The site on this gamma-glutamylcyclotransferase from Methylovulum posed a mixed chemical problem. Its helices exposed methionine, valine, isoleucine and tyrosine side chains, while acidic residues lay around them. A binder had to cover the greasy surface without stranding those charges, and the starting point was a helical minibinder of 72 residues.

Target: MFMSEFLFVYGSLRADSGSPMAQMLAEVAVYQGHAVMSGRLYEVAGYPGAVESADPAETVHGELYRIVDPSVLLAILDQYEECSAEFAAPQEYIRKRLTVRLAGGSLLRAWCYVYQWEVEGLQRIVSGDYLGYR

Starting binder: MSEREERRERRRERRRERFERAIRRGMSRGQLRRAIKLLGRVLPKLPDDDSEATEALRDIYEIVVESLEALS

The predicted pose of the binder on its target:
């Protein structure tokens, strides 16, 4: 049995963002649908950052993709996500697996780039949906 | 103006150094070949907007190509 790997995206990688990264993702991964993670979303500096939350009322909206070639795509995305910051460790984002919920209620484990820097003072996007915020 | 350009250049140079380290440590010859095929297919389809994202993908492509050539 082959195991699938998934990617949850909540910012510039989302399909409706129009970004080059979203266009790349559409070419090399298979869209699975809308999903949510348990977390809070913040406006960082023209791009969002999501942090995990244990509060069930707090959600971040995004999209789920099945990754066709995980070792290659994740290596590329890991480099791209570090390019959003000039700064030293800790890195602005860390890639980790987390649980996401699809519209039908299914739970899946997915890779996600989770924000690592301090969020105090950042504007919280209360809706949890970056595309609606822009 | 020159300070903003210097900061952008430093970010790009650090980014390229990270790409080189990660690719040399973590990608096999087979992964490098697949990355070349993937990026070679994708880059021509991207908008010509000179964005930081497009620059990053081009840098990754160049480094992957150079890394595979170094293994030959």
């Amino acid at each position: 049995m082959f195991m699938s790997e998934f990617l949850f995206v909540y910012g510039s990688l989302r399909a409706d963002s129009g970004s080059p990264m979203a266009q790349m993702l559409a070419e090399v991964a298979v869209y699975q649908g809308h999903a949510v993670m348990s977390g809070r979303l913040y406006e960082v500096a023209g791009y969002p950052g999501a942090v995990e939350s244990a509060d069930p009322a707090e959600t971040v909206h995004g999209e789920l993709y099945r990754i066709v070639d995980p070792s290659v795509l994740l290596a590329i995305l890991d480099q791209y996500e570090e390019c959003s910051a000039e700064f030293a460790a800790p890195q602005e984002y860390i890639r980790k697996r987390l649980t996401v919920r699809l519209a039908g209620g299914s739970l899946l484990r997915a890779w996600c780039y989770v924000y690592q820097w301090e969020v105090e003072g950042l504007q919280r996007i209360v809706s949890g949906d970056y595309l609606g915020y822009r | 103006m020159s300070e903003r350009e210097e900061r952008r250049e430093r970010r790009r140079e650090r980014r390229r150094e990270r790409f080189e380290r990660a690719i040399r440590r973590g990608m096999s010859r087979g992964q490098l070949r697949r990355a070349i095929k993937l990026l070679g297919r994708v880059l021509p389809k991207l908008p010509d907007d000179d964005s930081e994202a497009t620059e990053a993908l081009r840098d990754i492509y160049e480094i992957v190509v150079e890394s595979l050539e170094a293994l030959s």

All structures and effects described here were computed, with each design judged at its predicted interface, and none was measured. Each round mutated the template, meaning the best design up to that point.

## Round 1: R18A

Predicted binding strength for the R18A variant was higher than for the starting template. Arg18, on the binder's first helix, had packed and formed a salt bridge with target Glu82, whereas alanine lay against target Phe87. Binder Arg21, Met27 and Ala56 also gained contacts with target Glu86, Ala75 and Tyr80, respectively. Removing the long side chain probably let the helix settle more favorably, and R18A was carried forward.

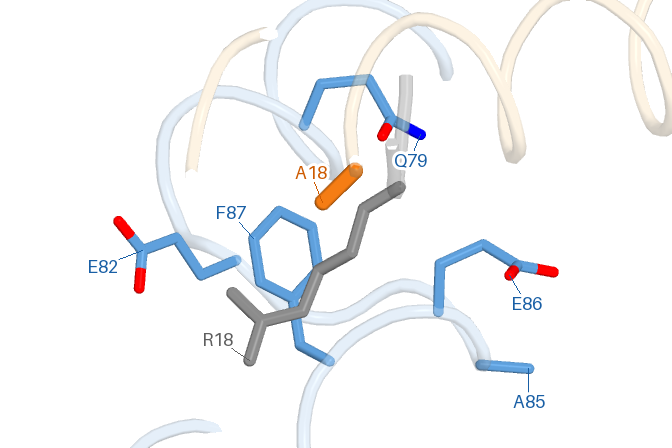
R18A, with the old side chain gray, the new one orange and target residues, including Glu82, Glu86 and Phe87, blue. Dashes in these pictures mark polar contacts in a single prediction; only those that persist from model to model count as bonds in the text.

## Round 2: L39Y

Set against the template, the L39Y variant was predicted to bind far more weakly. Leu39, on the binder's second helix, had packed against target Ile76. With tyrosine no reliable complex emerged, perhaps because its large, polar-tipped ring did not fit this aliphatic contact.

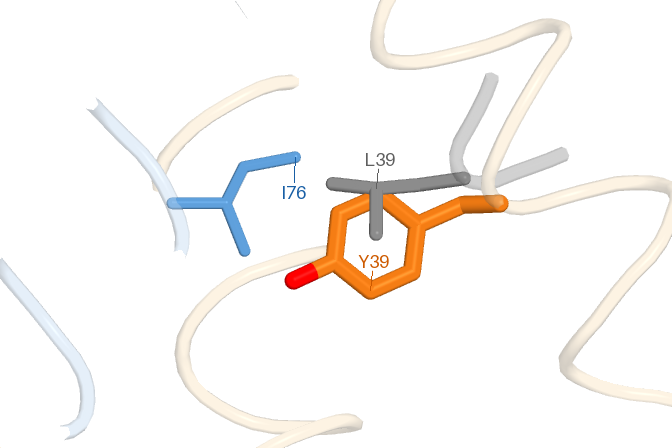
L39Y beside target Ile76.

## Round 3: F19N, L39A and K45F

When F19N, L39A and K45F went into the binder, predicted affinity fell steeply. In the template, Phe19 lay against target Gln79 and Phe87, Leu39 met Ile76, and Lys45 paired with Glu27. The mutations removed hydrophobic bulk and a complementary charge together, and the model could not place the binder confidently, so their separate costs remained unknown.

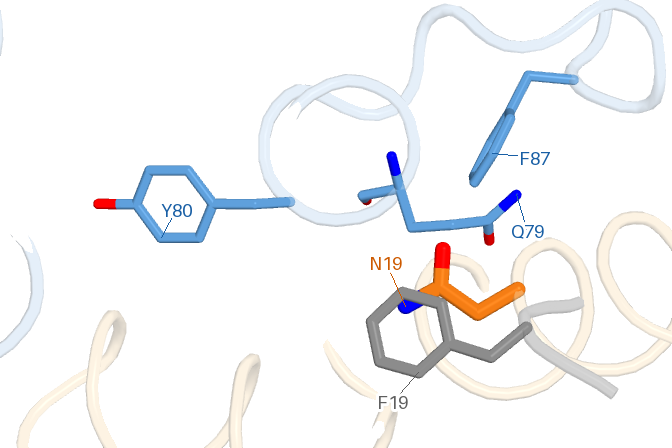
F19N with target Gln79, Tyr80 and Phe87.

## Round 4: L57F

Relative to the template, L57F weakened the modelled association. On the binder's third helix, phenylalanine kept leucine's contacts with target Met21 and Met24 and reached Ile76 and Tyr80 as well. However, binder Leu46 lost target Gln23, and binder Ala53 lost target Pro20, which binder Pro47 now touched. The ring may have won its extra contacts by displacing its neighbors.

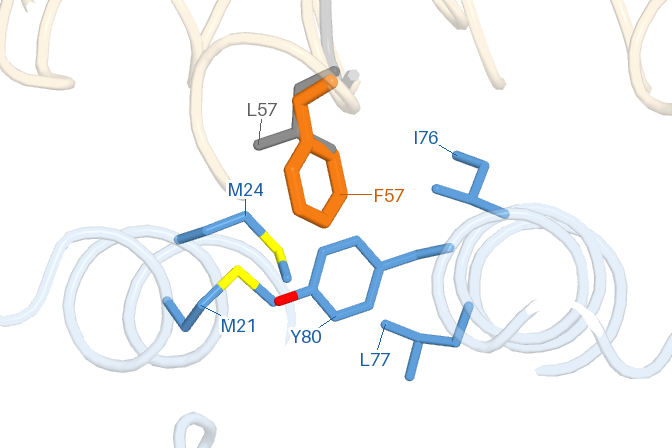
L57F among target Met21, Met24, Ile76 and Tyr80.

## Round 5: R34L

For R34L, the computed call was much worse. Arg34, on the binder's second helix, had packed against target Asp69 and Val72, with a salt bridge to Asp69 and a hydrogen bond to Ser71. Leucine preserved the packing but could make neither polar interaction, which suggested that the guanidinium group mattered.

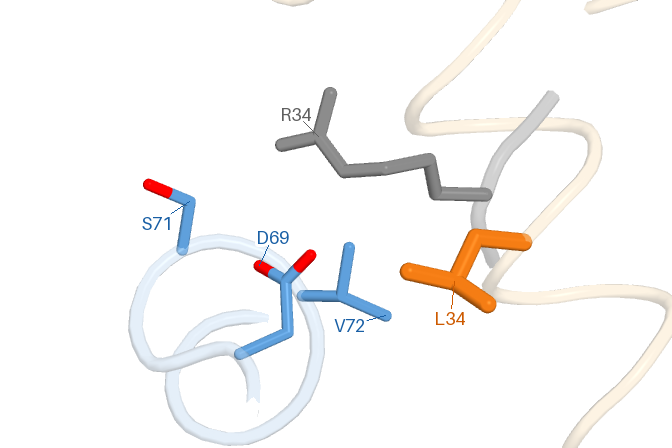
R34L with target Asp69, Ser71 and Val72.

## Round 6: F19Y, R34Y and L57M

The variant carrying F19Y, R34Y and L57M showed a large loss in predicted affinity. It gave no dependable pose to compare with the template's contacts at target Gln79 and Phe87, Asp69 and Ser71, or Met21 and Met24. Losing the charge of binder Arg34 was a plausible cause, although no mutation was isolated.

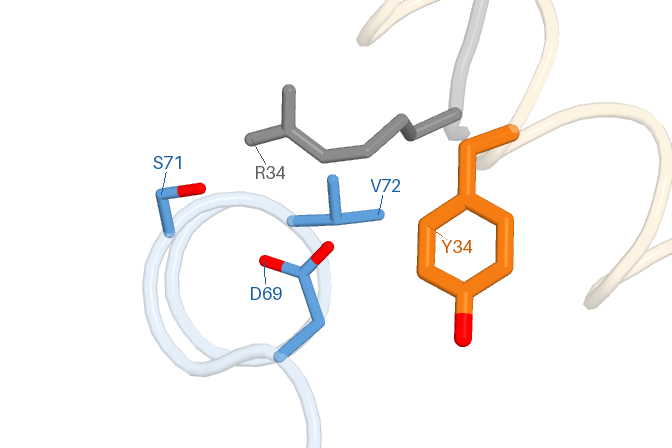
R34Y near target Asp69, Ser71 and Val72.

## Round 7: A18Q, L39I and L57V

Modelled binding for the A18Q, L39I and L57V variant was far below the template's. The original residues had packed on target Phe87, Ile76 and the Met21/Met24 pair, respectively. Both leucines became beta-branched, which changes shape and suits a helix less well, but without a trustworthy pose that explanation stayed tentative.

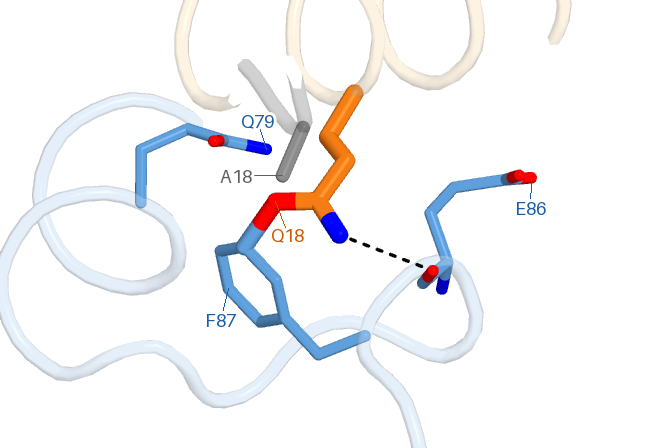
A18Q with target Gln79, Glu86 and Phe87.

## Round 8: R25P

Between the R25P variant and the template, the variant was expected to bind much more weakly. Binder Arg25 had formed a salt bridge with target Glu86, while proline made no persistent contact, and binder Met27 came off target Ala75. Proline also lacks a backbone amide hydrogen, so it may have distorted the end of the first helix.

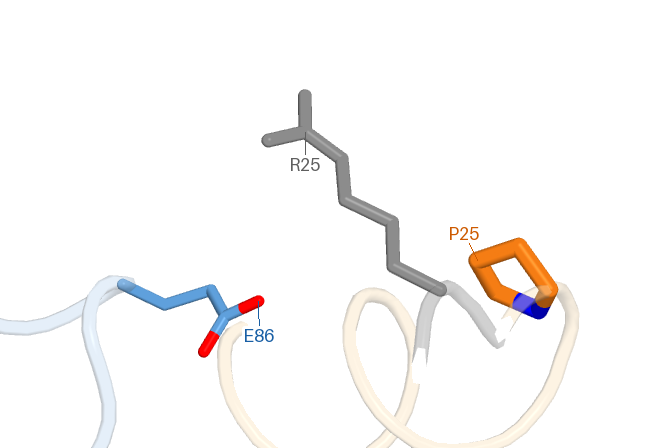
R25P and target Glu86.

## Round 9: A18L, R25I and L39V

With A18L, R25I and L39V in the binder, computed affinity dropped sharply. The mutations added bulk beside target Phe87, removed a charged partner of Glu86 and shortened the side chain facing Ile76. Any of these could have contributed, and the binder's placement was too uncertain to tell.

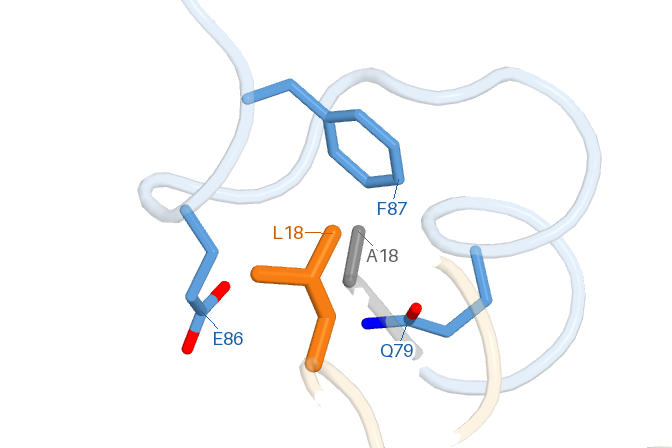
A18L near target Gln79, Glu86 and Phe87.

## Round 10: A18V, A35V and A56N

Together, A18V, A35V and A56N left the predicted association about level with the template's. Binder Val18 added target Gln79 and Glu86 to the Phe87 contact, Val35 packed on Val72 and Ile76 where alanine had only grazed Val72, and Asn56 stayed on Tyr80. Losses elsewhere, including binder Ala53 against target Met21, may have offset these gains. The R18A template stayed.

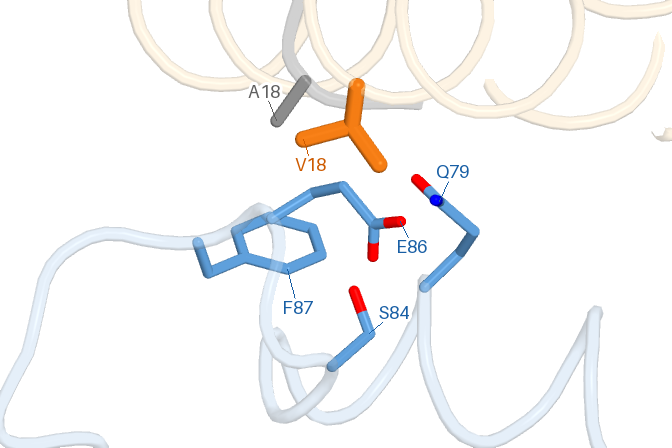
A18V with target Gln79, Glu86 and Phe87, the old binder laid onto the new pose.

## Round 11: I60K

The prediction for I60K came out far worse. Ile60, on the binder's third helix, had packed against target Ile76, and the lysine variant found no convincing pose. The likely cost was bringing a charge onto a hydrophobic patch.

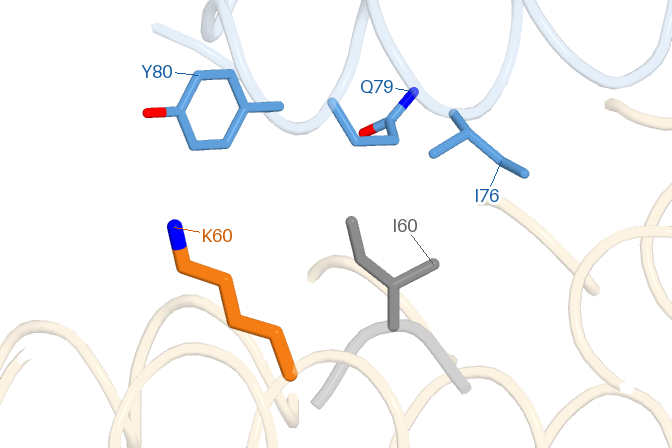
I60K near target Ile76, Gln79 and Tyr80, the variant laid onto the earlier design's pose.

## Round 12: A53Q and I60L

The A53Q and I60L variant registered a large loss in modelled affinity. Binder Gln53 kept alanine's contacts with target Pro20 and Tyr80 and hydrogen-bonded to Tyr80, but lost Met21. Leu60 still met target Ile76, while binder Arg41 and Val42 lost contacts with target Glu27. The new hydrogen bond apparently could not repay a poorer fit, whichever mutation caused it.

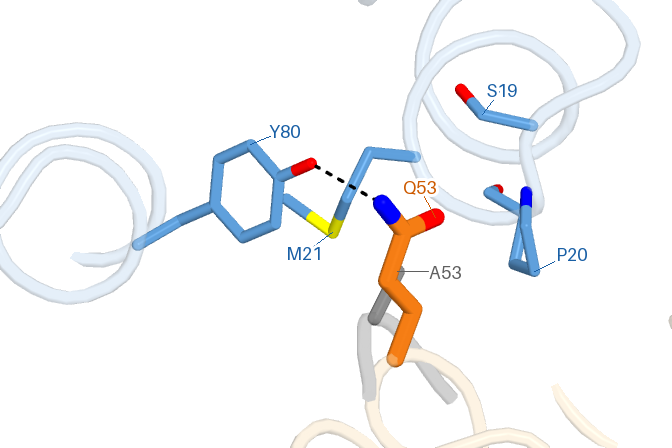
A53Q with target Pro20, Met21 and Tyr80.

## Round 13: R34V

Predicted binding strength for R34V was much lower than for the template. Valine retained only target Val72, giving up arginine's interactions with Asp69 and Ser71. As with leucine, a purely hydrophobic side chain seemed unable to serve this polar edge.

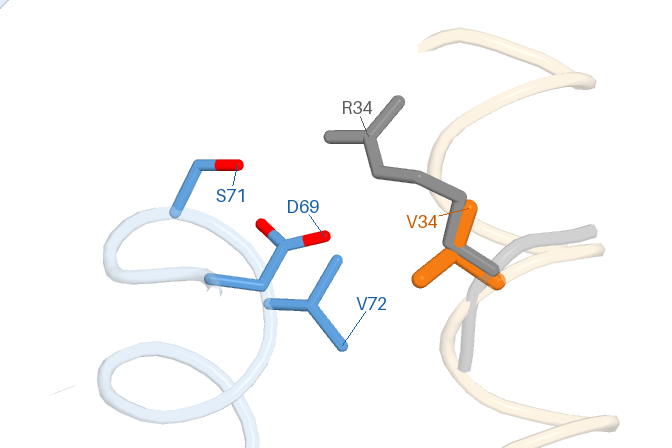
R34V beside target Asp69, Ser71 and Val72.

## Round 14: L38V

Compared with the template, L38V was computed to bind far more weakly. On the binder's second helix, valine kept leucine's contact with target Val28 and added Val72 and Ile76. Packing was lost elsewhere, including binder Arg34 on target Asp69, but the contacts did not readily explain so large a drop.

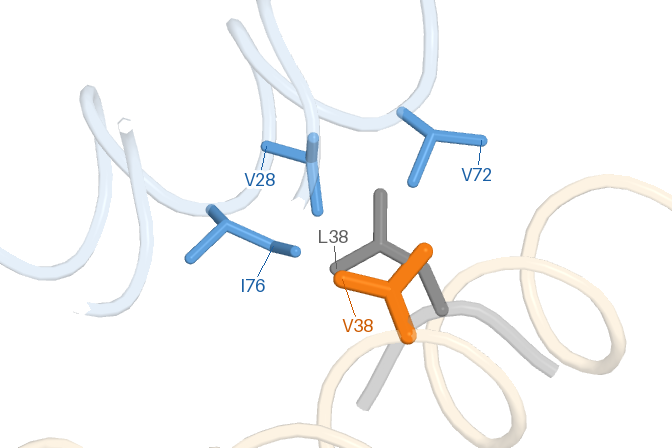
L38V among target Val28, Val72 and Ile76.

## Round 15: F19Y and A22G

When F19Y and A22G were introduced, predicted affinity rose greatly. Binder Tyr19 packed on target Gln79 and Phe87 as phenylalanine had, and Gly22, like alanine, only brushed the target. Elsewhere, binder Ile23 reached target Gln79, Gln31 hydrogen-bonded to the Ser71 backbone, and Ile60 met Tyr80. A subtle reseating may have been responsible, though neither mutation could be credited alone. Both entered the template.

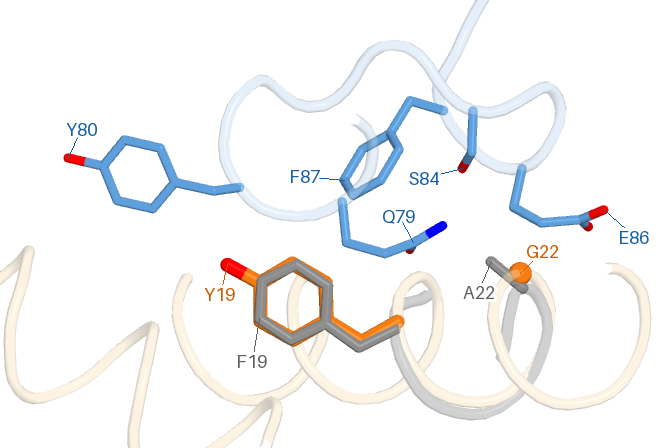
F19Y and A22G with target Gln79, Glu86 and Phe87.

## Round 16: Y19W, A56V and V64T

Relative to the new template, Y19W, A56V and V64T strengthened the modelled association. Binder Trp19 kept target Gln79 and exchanged Phe87 for Ala75 and Ile76. Val56 stayed on target Tyr80, and position 64 made no lasting contact before or after. Binder Arg11 and Arg15 gained salt bridges to target Glu82, although Ile23, Met27 and Gln31 lost contacts. The indole plausibly covered the hydrophobic patch better, but its effect was not isolated. All three mutations were kept.

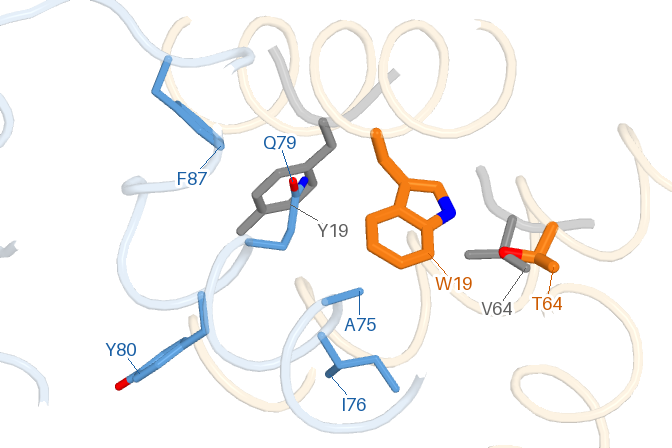
Y19W and V64T, with target Ala75, Ile76, Gln79, Tyr80 and Phe87.

## What the predictions favored

The best design came from round 16 and differed from the start by R18A, F19W, A22G, A56V and V64T. It had a confidently modelled interface and was predicted to bind far better than the starting binder.

Final binder: MSEREERRERRRERRREAWERGIRRGMSRGQLRRAIKLLGRVLPKLPDDDSEATEVLRDIYEITVESLEALS

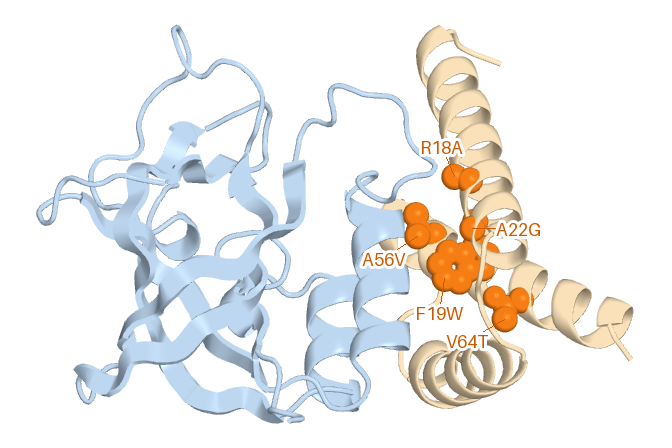
The final complex, with the target pale blue, the binder pale orange and the side chains that differ from the start as orange spheres.

The predictions favored a closely fitted hydrophobic center. Binder Leu39 and Ile60 met target Ile76, Leu38 met Val28, Leu57 covered Met21 and Met24, and Ala53 and Val56 lay against Tyr80. On the first helix, the preferred designs had a small residue at position 18, an aromatic at 19 and glycine at 22.

Around that center, they favored positive charge facing the target's acids. Binder Arg34 at target Asp69 and Ser71 had the clearest support. Arg11 and Arg15 at Glu82, Arg21 and Arg25 at Glu86, and Lys45 at Glu27 completed the rim.

The changes to avoid were large rings at binder positions 39 and 57, valine at 38, lysine at 60, proline at 25 and hydrophobic replacements for Arg34. Extra contacts alone did not ensure better predicted binding, and the fit of the whole interface appeared to matter more.